Q: The target is the regulatory protein RecX from Pseudomonadota: MNAKRPLSLKVRALQWLSQREHSRSELRQRLLRLAAAPHAAPRGHAVSEADAELEPATDNQDLAADEPVDHAAEVDAMLDWLQAHRYLSDARFIESRVQVRAQRFGNARIEGELRQHGVDLDATTRQQLRDTELDRARALWQRKYGTAAPDSAGRMKQMRFLAGRGFSSEVVRKVVKGDDGA

The starting minibinder is: NDDDDDDDDDEEEEEFLELLKKMSKRLFDLVKKYKDSGGGDRSLNRIRRYLALIIVVYEEYLQ

Predicted complex (target, then binder):
Amino acid sequence: MNAKRPLSLKVRALQWLSQREHSRSELRQRLLRLAAAPHAAPRGHAVSEADAELEPATDNQDLAADEPVDHAAEVDAMLDWLQAHRYLSDARFIESRVQVRAQRFGNARIEGELRQHGVDLDATTRQQLRDTELDRARALWQRKYGTAAPDSAGRMKQMRFLAGRGFSSEVVRKVVKGDDGA
Amino acid sequence: NDDDDDDDDDEEEEEFLELLKKMSKRLFDLVKKYKDSGGGDRSLNRIRRYLALIIVVYEEYLQ
Repeated sequence: MNAKRPLSLKVRALQWLSQREHSRSELRQRLLRLAAAPHAAPRGHAVSEADAELEPATDNQDLAADEPVDHAAEVDAMLDWLQAHRYLSDARFIESRVQVRAQRFGNARIEGELRQHGVDLDATTRQQLRDTELDRARALWQRKYGTAAPDSAGRMKQMRFLAGRGFSSEVVRKVVKGDDGA
Repeated sequence: NDDDDDDDDDEEEEEFLELLKKMSKRLFDLVKKYKDSGGGDRSLNRIRRYLALIIVVYEEYLQ
């Protein structure tokens, strides 16, 4: 455990990516937070007294660390490297997130989450989500309720649940009230 | 007498070897998942990223 040098940003990024896919924007935020931490500056000179002799001009003004631009440039170069080597991929992130979310959420919720990451669905995936939204909502409804509501208040409660999960109003009506088959 | 320096090198080497053991176990688990998945692209991409991690850790820590 003799880590005299903190792990580089590249190592930390690869550690995170080894656990799951990330969007570029998500990983950027994590790396910027890591780089800006006062005691975790990876290339800071929190050195021993012997090292301080070799670099006496370092006064460690971490409290006035006014160089977020320098960290941003370093982080963006790292992200470009990760993308060039295909270790980071928004496309794989989208695929992974859609697979996980589609079981419990409607299309509006999924698309909203992806927009927060600065990404969007491709046309093929968007069409697949449109084609499956009704079946996905029925499966969720069946797991949650399993039976028709006994009255209008019960139907409204079921509709609010599905709408809160981001299913379209057309899909919600069809699942809870049935459709007229057109 | 430089026995203290030798002791420090041995301790650092033992810590690194323990890290390698942990990473090797994790890599084995990822390879097993790849085989269990029938060679799926998702499992292969996880292996590729983990191997990249091992290589970079090795290059930065030993070199």

A: All structures and binding effects discussed here are computed estimates, with no experimental test behind them.

Q: What do the binder edits R48→W, R49→W and E60→Y do?

A: Predicted affinity is far lower, so the starting design remains the parent. In its second helix, R48 hydrogen-bonds to the backbone of target H85, R49 forms a salt bridge with target E21, and E60 hydrogen-bonds to target S8. Replacing all three with bulky aromatics plausibly disrupts this polar network, but the variant cannot be placed reliably on the target.

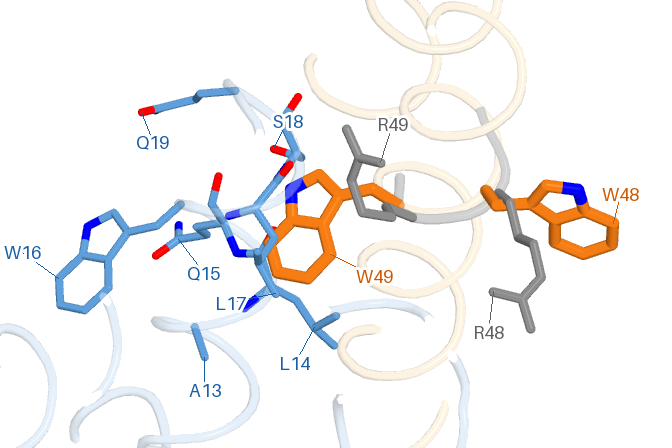
Edits R48→W and R49→W are laid onto the parent's pose near target L14, L17 and S18, with old side chains gray, new ones orange and target residues blue. Throughout, dashed lines are the polar contacts of just the one model drawn; the text counts only contacts that most of the models share.

Q: What about E12→D, R48→S and L53→I?

A: This design is expected to be a much weaker binder, and its pose is uncertain. Binder E12, in the first helix, only grazes target N2, whereas R48 reaches target H85 and Y87, and L53 rests against target V11, L14 and Q15. Serine may be too short, or isoleucine's branch may fit poorly.

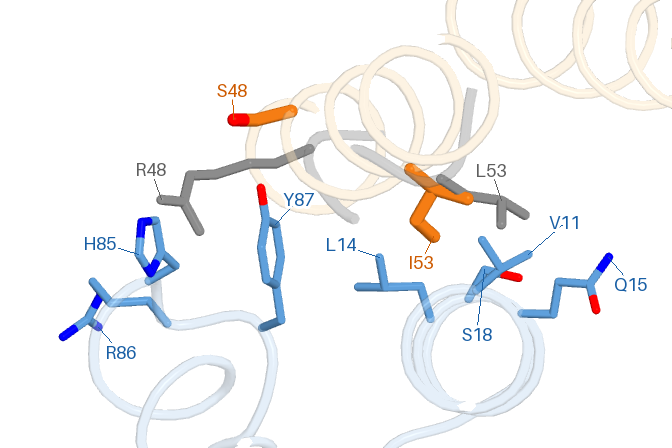
L53→I and R48→S are shown with target V11, L14, H85 and Y87.

Q: How does E15→K with Y50→L fare?

A: Predicted affinity is higher, and this design becomes the parent. Binder position 15 goes from no lasting contact to a lysine near the like-charged target K4, and L50 makes less contact with target S18 than the tyrosine does. Neither change explains the gain, though a new hydrogen bond from binder R26 to the backbone of target S18 may contribute.

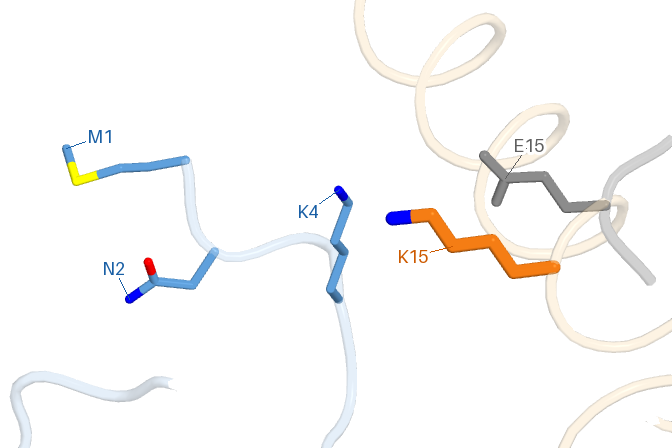
E15→K is shown beside target M1, N2 and K4.

Q: And K15→E together with E60→V?

A: The pair is computed to be strongly unfavorable, with no dependable pose. In the parent, binder E60 hydrogen-bonds to target S8, which a valine side chain cannot do. Since the starting design finds a pose with E15, V60 is the likelier cause.

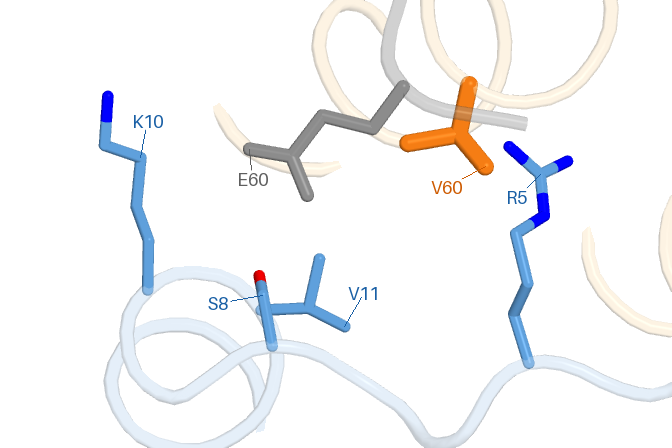
E60→V is overlaid on the parent's pose near target R5, S8, K10 and V11.

Q: What happens with F28→M, R42→K and L53→M?

A: The result is expected to be a stronger binder and takes over as the parent. The pose shifts, and binder position 53 exchanges target V11, L14 and Q15 for L14, L17, S18 and Y87, a largely hydrophobic patch that may suit methionine's long, flexible chain. Binder K42 forms a salt bridge with target E95, where the arginine only brushes target Q99. Position 28 stays out of contact, while binder L19 now meets target V11 and Q15. No edit can be credited alone.

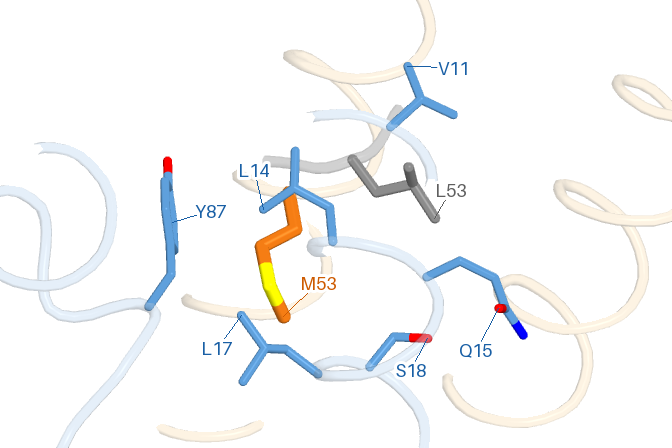
L53→M is shown among target L14, L17, S18 and Y87.

Q: What comes of K42→R, M53→T and Y61→Q?

A: Predicted affinity is much lower, and no trustworthy pose emerges. Binder Y61 has no regular target contact to lose, and arginine keeps the charge at 42. That points tentatively to threonine, which is short and polar for the patch M53 covers around target L14 and L17.

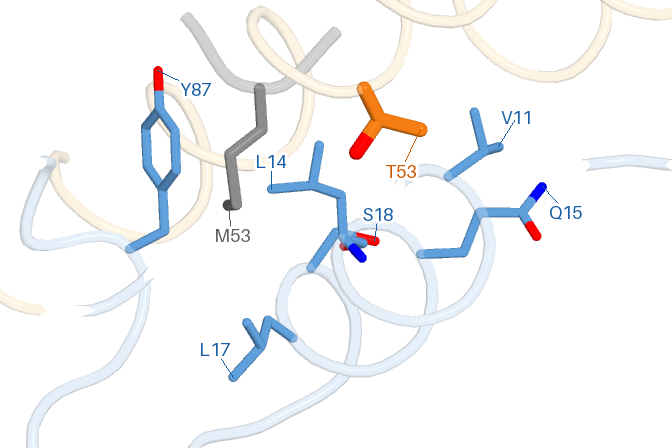
M53→T is shown with target L14, L17, S18 and Y87.

Q: How about R26→N and V56→W?

A: These edits are computed to be highly unfavorable. Binder N26 loses arginine's hydrogen bond to the backbone of target S18. W56 keeps valine's contacts with target L14 and W81 and also reaches target K10, while binder E60 loses its salt bridge to that lysine. The large ring may be crowding out a useful charge pair.

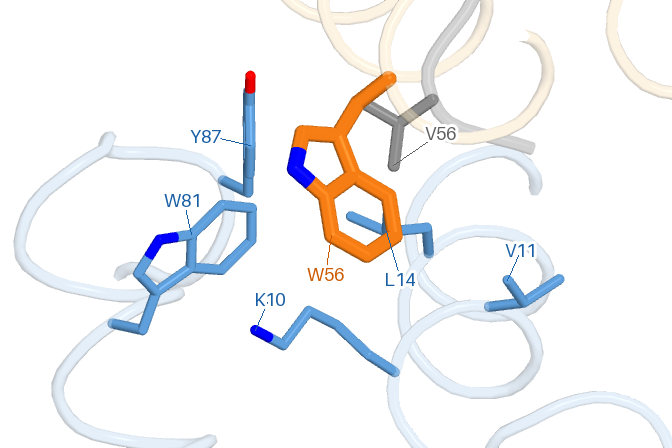
V56→W is shown beside target K10, L14 and W81.

Q: What is the effect of K15→Q and L19→V?

A: Predicted affinity is higher, making this the new parent. Both sit in the binder's first helix. Neutral Q15 settles against target L7, which the lysine only skims, and the smaller V19 keeps leucine's contacts with target V11 and Q15. Binder M23 also gains contact with target L14, suggesting that this helix fits more snugly, although binder K22 and V57 lose contacts.

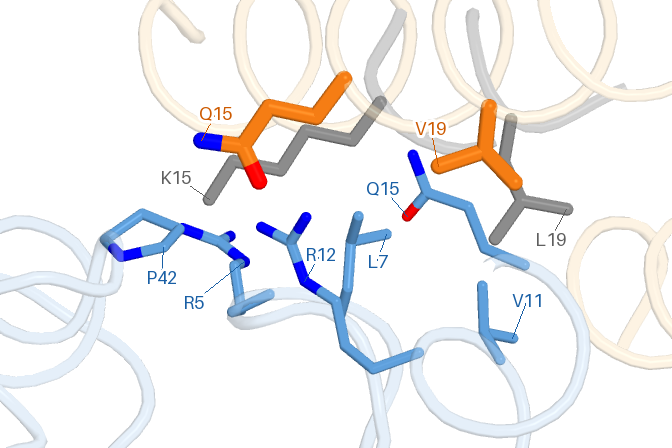
L19→V and K15→Q are shown with target L7, V11 and Q15.

Q: What does R26→N do when paired with S43→D?

A: Predicted affinity is essentially unchanged, and the parent stays. Binder N26 hydrogen-bonds to target S18, standing in for arginine's bond to that residue's backbone, while position 43 makes no persistent contact either way. Asparagine can apparently serve here, which casts more suspicion on W56 in the earlier pairing.

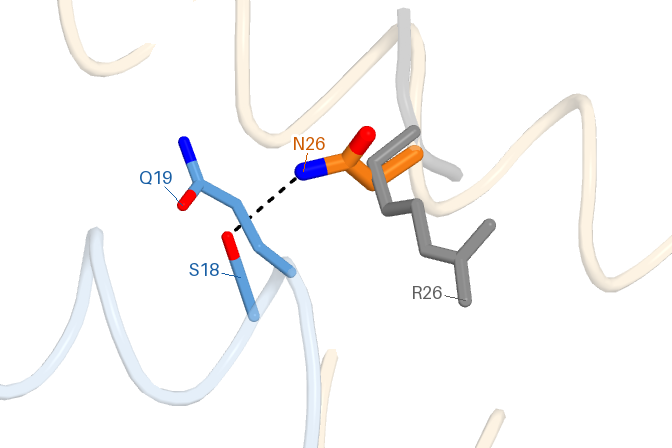
R26→N is shown next to target S18 and Q19.

Q: And E12→L with V56→E?

A: This design is expected to be a far weaker binder, and it has no reliable pose. The parent's V56 nestles against target L14, W81 and Y87, a hydrophobic setting where a charge is probably costly. Binder E12 lies loosely beside target A3, K4 and R5, so removing its negative charge may matter too.

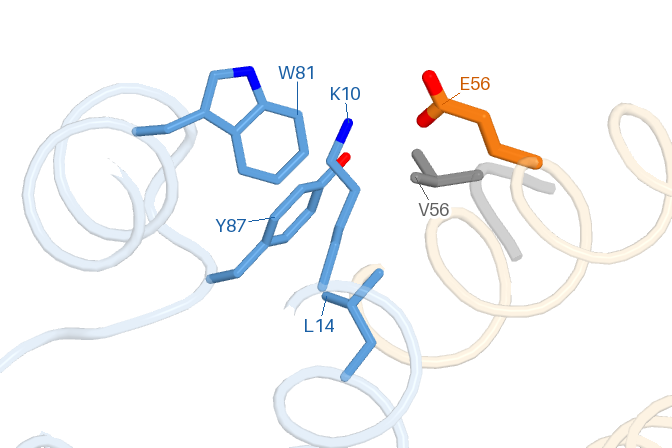
V56→E is superimposed on the parent's pose near target K10, L14, W81 and Y87.

Q: What if V56→E comes with Q15→K and R26→N?

A: Predicted affinity is lower than the parent's. Binder E56 forms a salt bridge with target K10 but gives up target L14, and K15 loosens the contact with target L7. N26 hydrogen-bonds to target S18. The new polar contacts seem not to repay the lost hydrophobic ones.

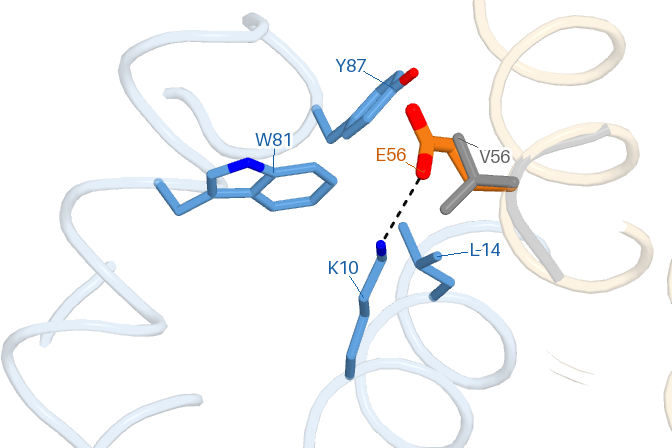
V56→E is shown with target K10, L14, W81 and Y87.

Q: How do E11→S and M23→L turn out?

A: They are computed to be unfavorable. Binder position 11 has no sustained contact before or after. M23 spans target L14, Q15 and S18, whereas leucine only grazes S18, and binder V19 loses target V11 as well. Methionine's reach is probably what this site needs.

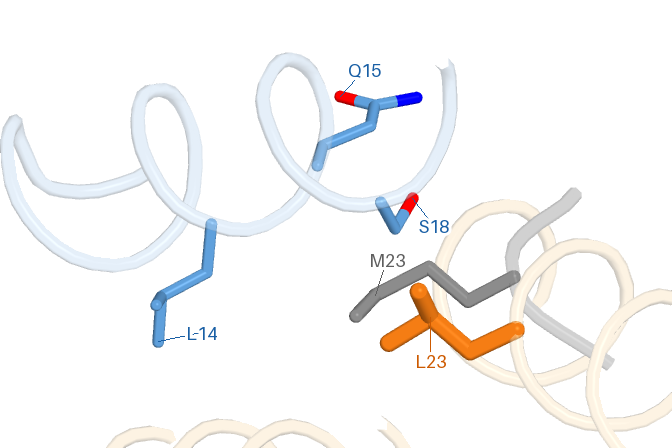
M23→L is shown with target L14, Q15 and S18.

Q: What about D9→W and R26→L?

A: A weaker binder is expected. Binder position 9 stays clear of the interface. L26 leans against target S18, but its side chain cannot make arginine's hydrogen bond. Binder V19 and M23 also lose target V11 and L14, respectively, hinting that the bond helps seat the first helix.

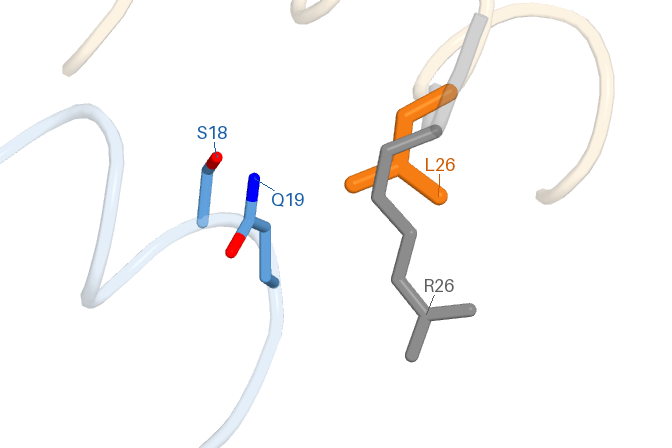
R26→L is shown beside target S18 and Q19.

Q: What do E12→A and R26→M give?

A: Predicted affinity is lower. Binder A12 loses glutamate's faint contact with target A3, K4 and R5, and M26 rests against target Q19 without bonding to target S18. As with leucine, nonpolar contact seems a poor substitute for the hydrogen bond, though A12 may share the cost.

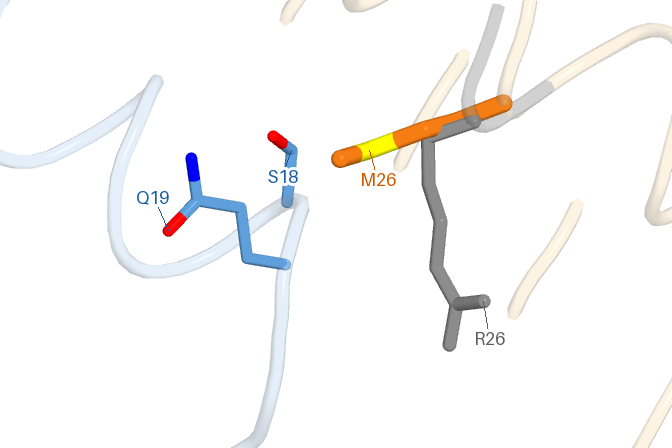
R26→M is shown near target S18 and Q19.

Q: How does Q15→R with R49→W compare?

A: The combination is computed to be very unfavorable. Binder R15 still lies against target L7. W49 contacts target R86 and R92 but loses the salt bridge to target E21 and the contact with target Y87. Those probably outweigh any relief from removing a positive charge near target R92.

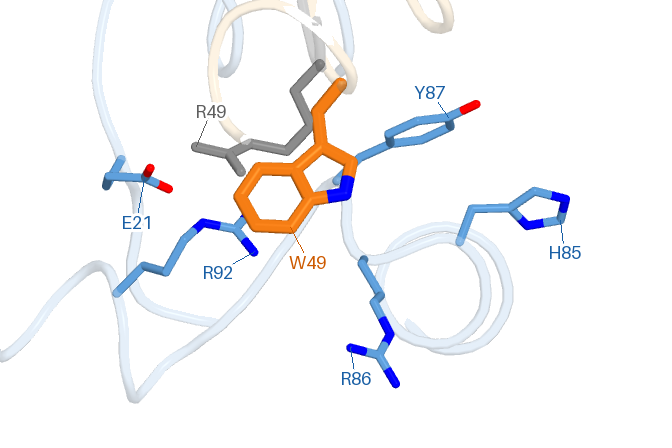
R49→W is shown among target E21, R86, Y87 and R92.

Q: And E12→L with R26→P?

A: Predicted affinity is far lower. Binder L12 just brushes target R5, while P26 loses the bond to target S18 and, lacking a backbone NH, probably distorts the first helix. The pose shifts: the second helix gains some contacts, but binder V19 loses target V11 and Q15, and M23 loses target L14.

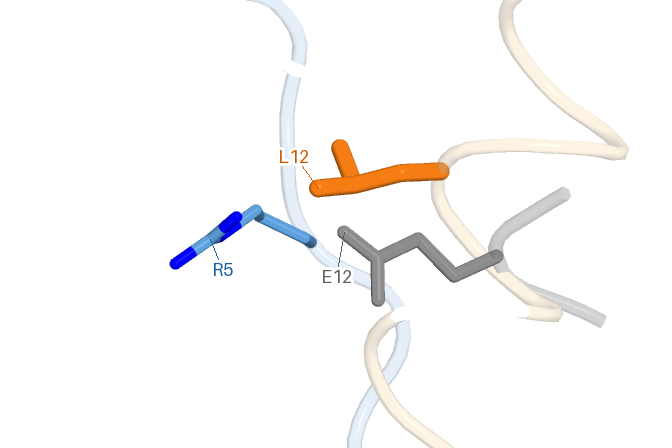
E12→L is shown near target R5, with the parent laid onto the new pose.

Q: What happens with E11→D and A52→G?

A: The pair is computed to be roughly neutral, so the parent is kept. Binder position 11 remains out of steady contact, and G52 retains little of alanine's contact with target Y87. Binder E12 gains a salt bridge to target R5, which may offset that and binder E60's reduced contact with target K10.

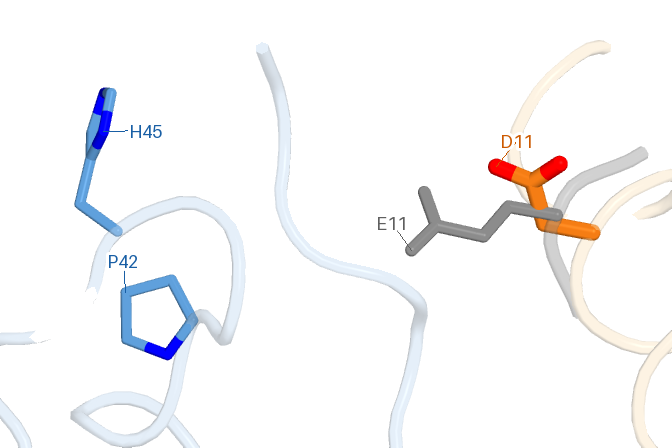
E11→D is shown with target P42 and H45.

Q: Which design is best overall?

A: It is the parent produced by K15→Q and L19→V, expected to be a much stronger binder than the start, with a confidently modeled interface. Its net edits are E15→Q, L19→V, F28→M, R42→K, Y50→L and L53→M.

Its sequence is: NDDDDDDDDDEEEEQFLEVLKKMSKRLMDLVKKYKDSGGGDKSLNRIRRLLAMIIVVYEEYLQ

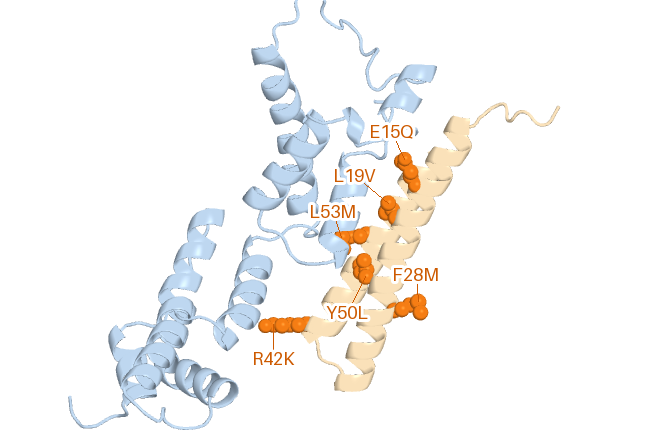
The final complex has the target in pale blue, the binder in pale orange and side chains that differ from the start as orange spheres.

Q: What does this target want from a binder?

A: The predictions favor hydrophobic side chains of the right shape around target L14. On the binder's second helix, that means flexible M53 reaching toward target L17 and Y87, and compact V56 beside target W81, with V57 alongside. On the first helix, it means long M23, small V19 against target V11, and Q15 and F16 against target L7.

Around this core, they favor complementary charges: binder R49 for target E21, K42 for target E95, and E60 for target K10. Binder position 26 does best with a hydrogen-bond donor for target S18, either arginine or asparagine.

They argue against aromatics at binder positions 48, 49 and 60, isoleucine or threonine at 53, tryptophan or glutamate at 56, leucine at 23, and nonpolar residues or proline at 26. Designs replacing binder E12 also lose predicted affinity. Because every design combines edits, each single-position preference remains an inference.